A phenylalanine on one of the target's helices lay beneath three side chains of the starting nanobody, in a site built mostly of helices and edged by loops. The target was a DUF86 domain-containing protein from Lentisphaerota, or possibly one domain of it. All structures and binding effects described here were inferred by computation, not observed.

Target sequence: MNRDLDRIDHMLLSIEKILTITAVPYDEFMKSFEKQDAASLNFAILGEAAGRLSDEFRAGHPEIPWSSMIGMRNVLIHDYIKTDYRFIWEAAKKNLPSLKTELLKIRKSLS

Starting nanobody: QVQLQESGGGLVQPGGSLRLSCAASGTIDPDSLLGWYRQAPGKERELVASISTWFGPYYAESVEGRFTISRDNVKNTLYLQMNSLKPEDTAMYYCRDHFRMSWGQGTQVTVSS

In silico complex, binder last:
Amino acid sequence: MNRDLDRIDHMLLSIEKILTITAVPYDEFMKSFEKQDAASLNFAILGEAAGRLSDEFRAGHPEIPWSSMIGMRNVLIHDYIKTDYRFIWEAAKKNLPSLKTELLKIRKSLS
Amino acid sequence: QVQLQESGGGLVQPGGSLRLSCAASGTIDPDSLLGWYRQAPGKERELVASISTWFGPYYAESVEGRFTISRDNVKNTLYLQMNSLKPEDTAMYYCRDHFRMSWGQGTQVTVSS
């Protein structure tokens, strides 16, 4: 089994979940602890999968912001820092569509 | 391990300006999510601003329009330009490299007349 392909598939699934969760008005997201928690979990899963890819794989795909995704996962697992859900929302709306597009290209190249 | 050191804090009057610096002992990943946090006595540490190539600059609502985050990859330094300072901005300010999970020791900013 190609572990890199498996990691890319996990990332794509998490992105789809976040995009679905955030397909509501901003005010609805900000009032819903359930959507906030679900989006945060899936951002953490996204960053975890990115972190499990090999250094060589990540170096081969510099168009992907690997360190930012891993950093997002690290932000979300710290107990002493209040999660900023406006930041979560903005990352989802502004950044995930293009990331999905780039990951789909990478996935196609692996299959 | 990258070590982080904040500087540039101090005592300033309301309406004044300060520029905080966060120097790194080694190369910071260009895509790292970097941030400035602050903690006032008796309060939780809170995000002030963050920056990465992917997320761009982000600011907490309380500082938007007054603070500017920037980085200099050649000097491995993160900056926070703080303008129009208010007493509510009084806190210990920390920088963080979220990829390496590094914190600095903090620099005190005190805004009072």

Residues are numbered sequentially along each chain, not by an antibody scheme. Every mutation was in the nanobody.

The first mutant, Y58T in CDR2, ranked worse than the start. The tyrosine had hydrogen-bonded to target D84 and R86 and lain against both, as well as F87 and E90. Threonine kept only the F87 contact and was probably too short to span this polar patch.

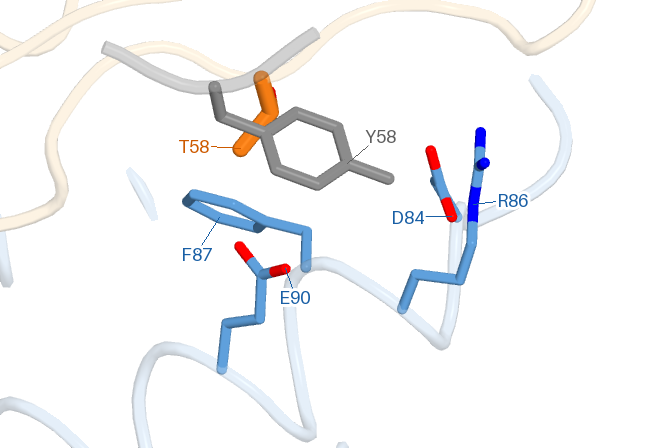
Y58T beside target D84, R86, F87 and E90, with the old side chain gray, the new one orange and target residues blue. In every panel, a dashed line is a polar contact in that particular model; only those that persist from model to model count as bonds in the text.

F55L in CDR2, together with F99Y and M101E in CDR3, was computed to be favorable and became the running best. The leucine stayed on target F87 and A91, giving up S68 and M72 for N95. The tyrosine covered target S67 and I70 as phenylalanine had, while the glutamate remained against N74 and added a hydrogen bond to H78. The gain could not be assigned to any one mutation.

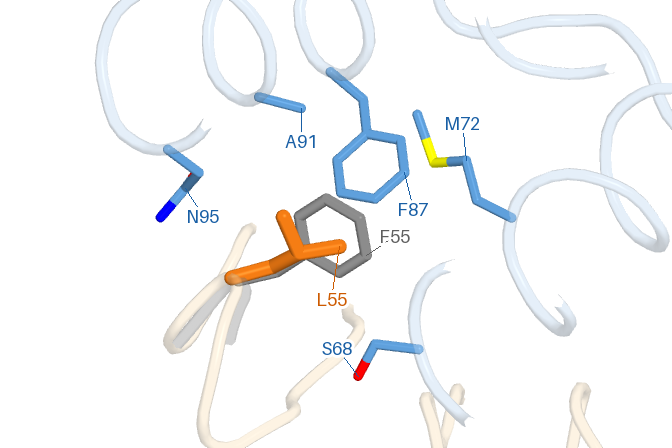
F55L with target S68, M72, F87, A91 and N95.

Y58H ranked better and was carried forward. Histidine kept the hydrogen bond to target D84 and the packing on D84, R86 and F87, but shed the other hydrogen bonds and the E90 contact. Fewer contacts hardly explained a gain, though the comparison with threonine suggested that a polar ring able to reach D84 suited this spot.

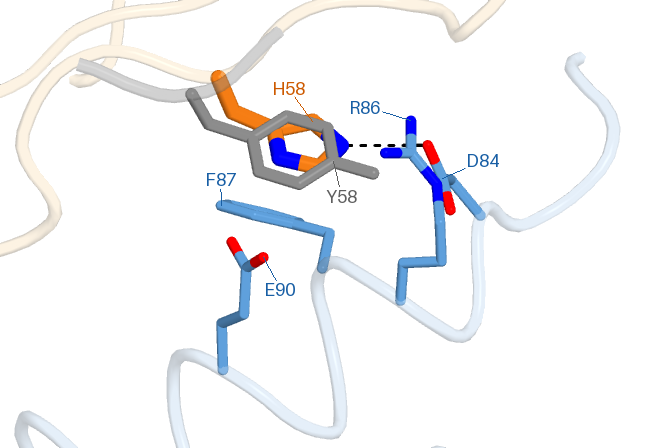
Y58H with target D84, R86, F87 and E90.

Combining D31N in CDR1 with R96G and E101D in CDR3 ranked far worse. The mutant could not be placed reliably on the target, so its contacts were unreadable. In the running best, D31 had sat against target P65 and S68, R96 had formed a salt bridge with D79, and E101 had reached N74 and H78. Glycine could not have kept that bridge, which made it one suspect.

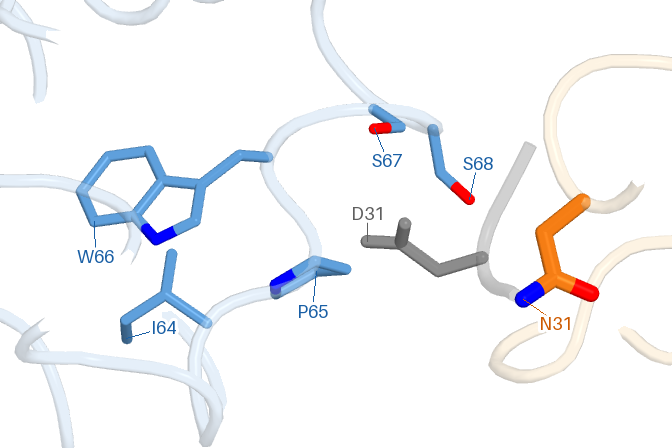
D31N, laid onto the earlier design's pose, with target I64, P65, W66, S67 and S68.

On its own, D31N left the ranking essentially unchanged and was not kept. Asparagine lost the packing on target P65, but its main chain still bonded to S68 and also engaged S67. The charge seemed dispensable, pointing to the CDR3 mutations, or the combination, as the cause of the previous loss.

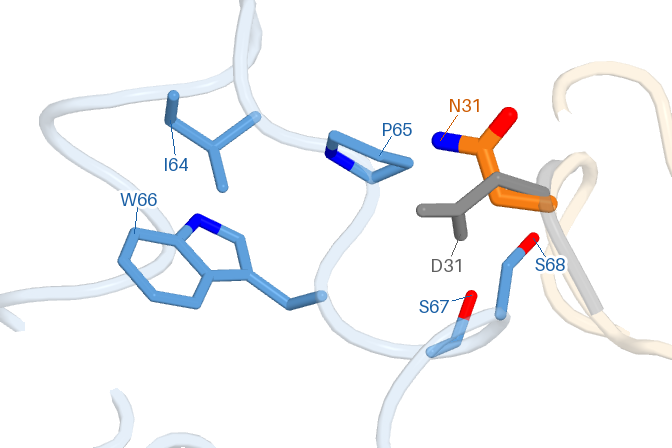
D31N with target I64, P65, W66, S67 and S68.

P30K in CDR1 was computed to be favorable, giving a new running best. Proline had made no lasting contact, whereas lysine hydrogen-bonded to the backbone of P62 in a target loop. A long side chain tipped with an amine is well suited to reaching a carbonyl, although releasing the proline's restraint on CDR1 may also have helped.

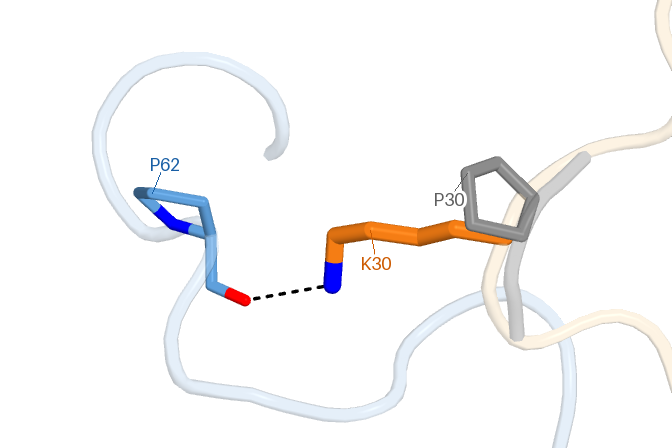
P30K with target P62.

The mutant carrying L33E, W54F and R96K ranked far worse. In CDR1, leucine had rested on target M72, which glutamate only grazed. In CDR2, tryptophan had lain among target P65, S68, M69, N95, L96 and L99, and phenylalanine lost the methionine and both leucines. Lysine preserved the D79 salt bridge, so the lost hydrophobic packing was the likelier cause, though neither substitution was isolated.

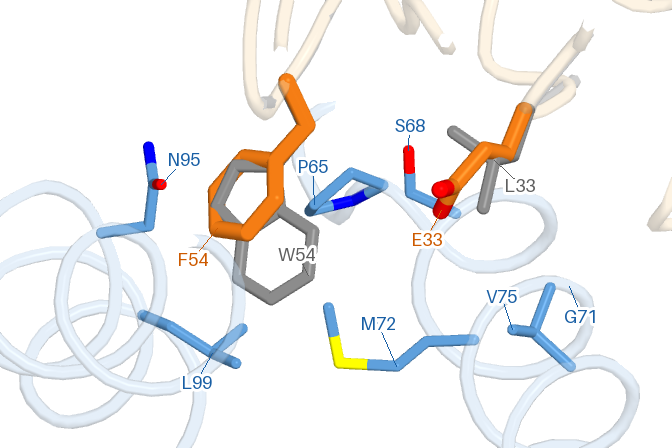
W54F and L33E with target P65, S68, G71, M72, V75, N95 and L99.

S52F in CDR2 was computed to be strongly unfavorable. The serine's hydrogen bond to target S68 gave way to ring packing on S68, M72 and F87. Meanwhile nanobody L33 came off target M72, W54 off L96, and K30 off P62, as though the ring had crowded its neighbors out of place.

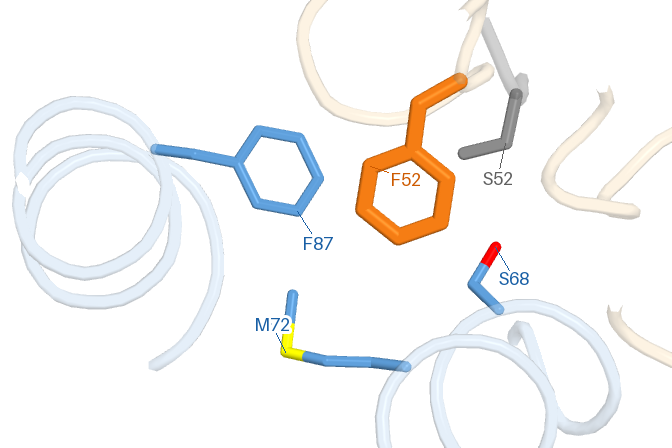
S52F with target S68, M72 and F87.

With Y99H in CDR3, the ranking stayed about level, and the tyrosine was retained. Histidine covered target S67 and I70 in the same way and added a hydrogen bond to S67, while CDR1 rearranged its bonds nearby and lost the one to P62. Either ring appeared to serve.

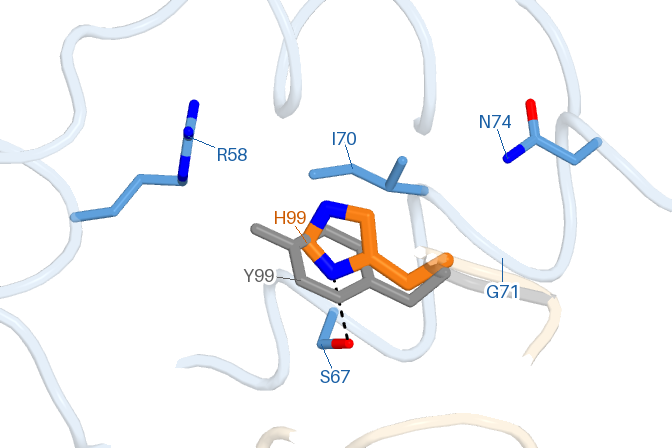
Y99H with target R58, S67, I70, G71 and N74.

W54S ranked far worse. Serine kept the target P65 contact and the main-chain bond to N95, but lost the packing on S68, M69, N95, L96 and L99. This single mutation argued that the broad indole, covering a largely nonpolar patch, was an anchor of the predicted binding.

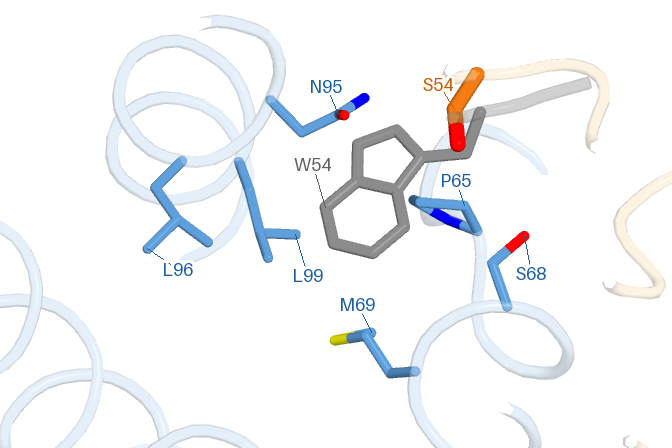
W54S with target P65, S68, M69, N95, L96 and L99.

For S52N, the computed effect was strongly unfavorable. Asparagine still hydrogen-bonded to target S68, and the only contact lost was between nanobody L33 and target M72. That scarcely accounted for so large a drop, but together with S52F it suggested there was little room for anything bigger than serine.

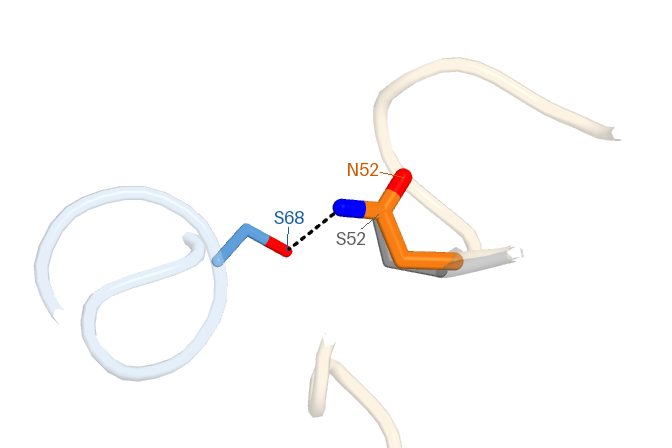
S52N with target S68.

Y59E in CDR2 ranked neither better nor worse to any clear degree and was set aside. This position bonded to target R86 through its main chain, which glutamate did equally well. Framework E61 lost its salt bridge to R86, apparently at little net cost.

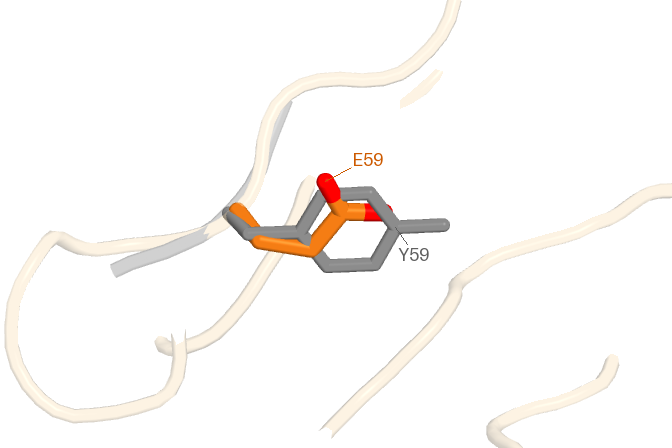
Y59E, with no target residue close enough to be drawn.

D31S was computed to be unfavorable. Serine kept the packing on target P65 and the main-chain bonds to S67 and S68, and even added a bond to S67. Nanobody K30 let go of target P62, but that had also happened with Y99H without penalty, so the contacts left this result unexplained.

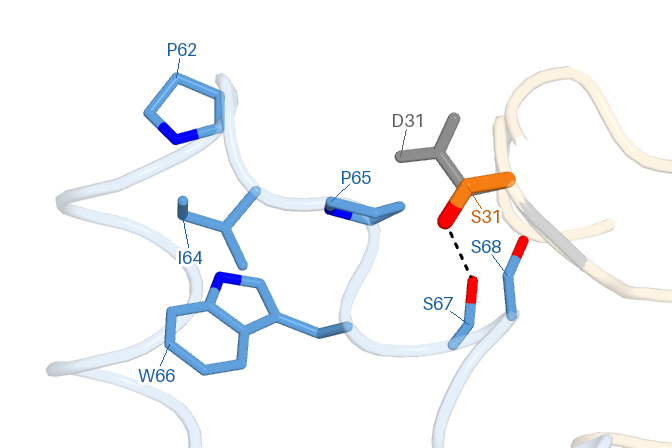
D31S with target P62, I64, P65, W66, S67 and S68.

Together, D31E and S32H in CDR1 and Y99L in CDR3 ranked far worse, and the nanobody shifted on the target. Glutamate lost one bond to target S68, histidine kept the main-chain bond to S67, and leucine touched I70 but no longer S67. Nanobody D29, K30 and L33 also lost contacts. Larger side chains may have unseated CDR1, but the three mutations could not be separated.

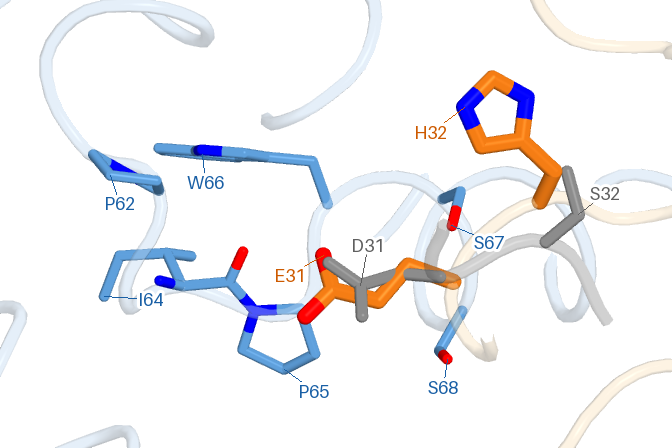
D31E and S32H with target P62, I64, P65, W66, S67 and S68.

The L55I mutant ranked worse. Isoleucine stayed on target F87 and A91 but lost the contact that leucine had made with N95. Since the two are equally large and similarly hydrophobic, the position of the branch probably mattered.

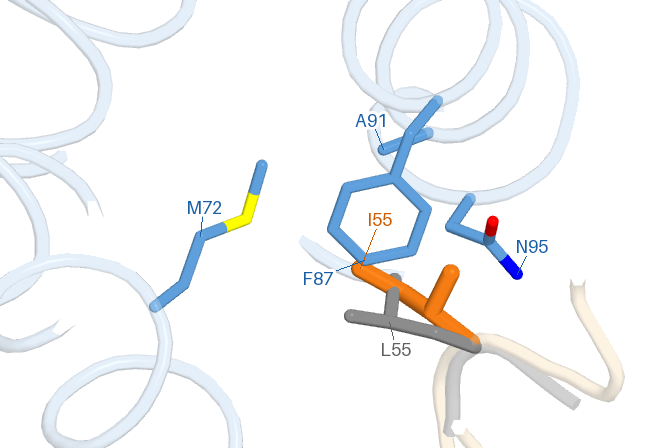
L55I with target M72, F87, A91 and N95.

R96D was computed to be highly unfavorable. Arginine had paired with D79 in a target loop, whereas aspartate made no stable contact, and framework E61 also lost its bridge to target R86. The reversal probably both removed an attraction and set like charges near each other.

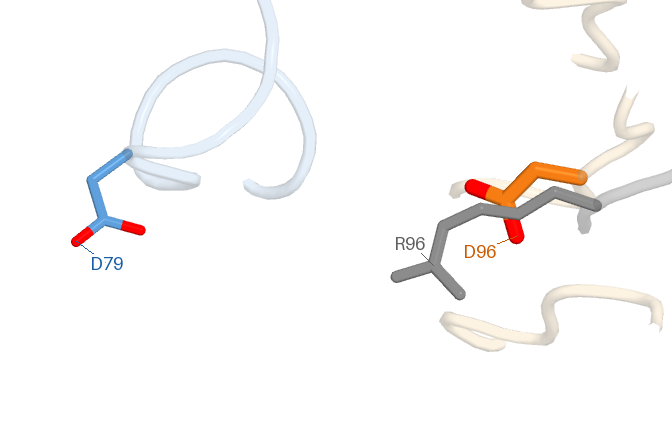
R96D with target D79.

S52A with R96F and E101L ranked worse. Alanine could not hydrogen-bond to target S68, phenylalanine abandoned D79, and leucine lay against N74 as glutamate had. The drop was milder than for R96D or the larger residues at 52, consistent with repulsion and crowding costing more than missing polar bonds, though the combination blurred that comparison.

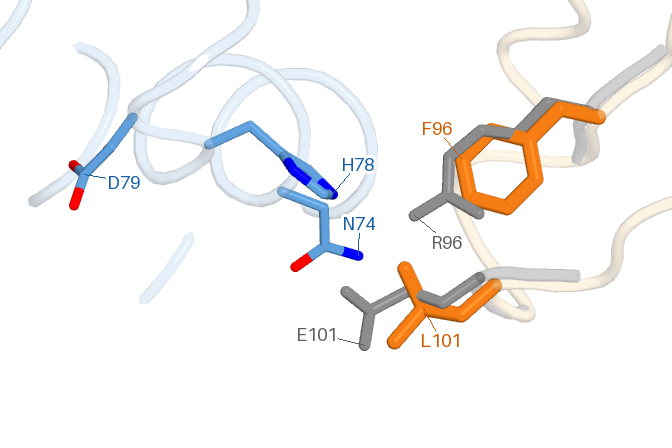
E101L and R96F with target N74, H78 and D79.

The best design overall was therefore the one reached with P30K, which also carried F55L, Y58H, F99Y and M101E. It ranked far better than the start, and its interface was predicted with confidence.

Final nanobody: QVQLQESGGGLVQPGGSLRLSCAASGTIDKDSLLGWYRQAPGKERELVASISTWLGPHYAESVEGRFTISRDNVKNTLYLQMNSLKPEDTAMYYCRDHYRESWGQGTQVTVSS

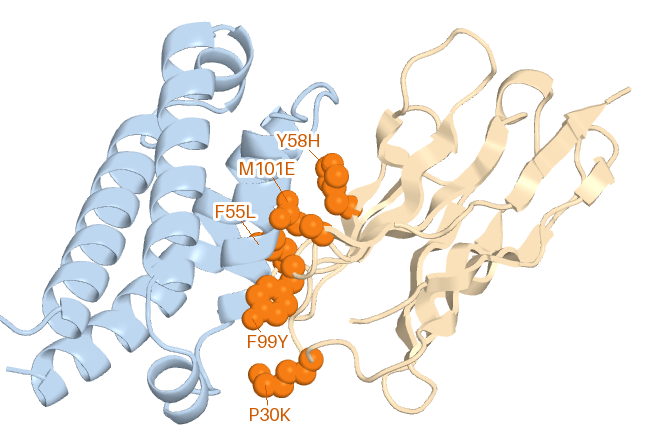
The final complex, with the target pale blue, the nanobody pale orange and side chains that differ from the start as orange spheres.

The predictions favored a binder with tryptophan at 54 over target M69, L96 and L99, serine at 52 against S68, and a positive charge at 96 facing D79. Around these, they preferred leucine to isoleucine at 55, histidine at 58 reaching target D84, and lysine at 30 reaching the backbone of P62. Aspartate or asparagine served at 31, and tyrosine or histidine at 99, while 59 worked through its main chain and tolerated glutamate. Leucine at 33 and glutamate at 101 belonged to the best design but were never tested alone. The changes to avoid were added bulk at 52, a small side chain at 54 or 58, serine at 31, and an acid at 96.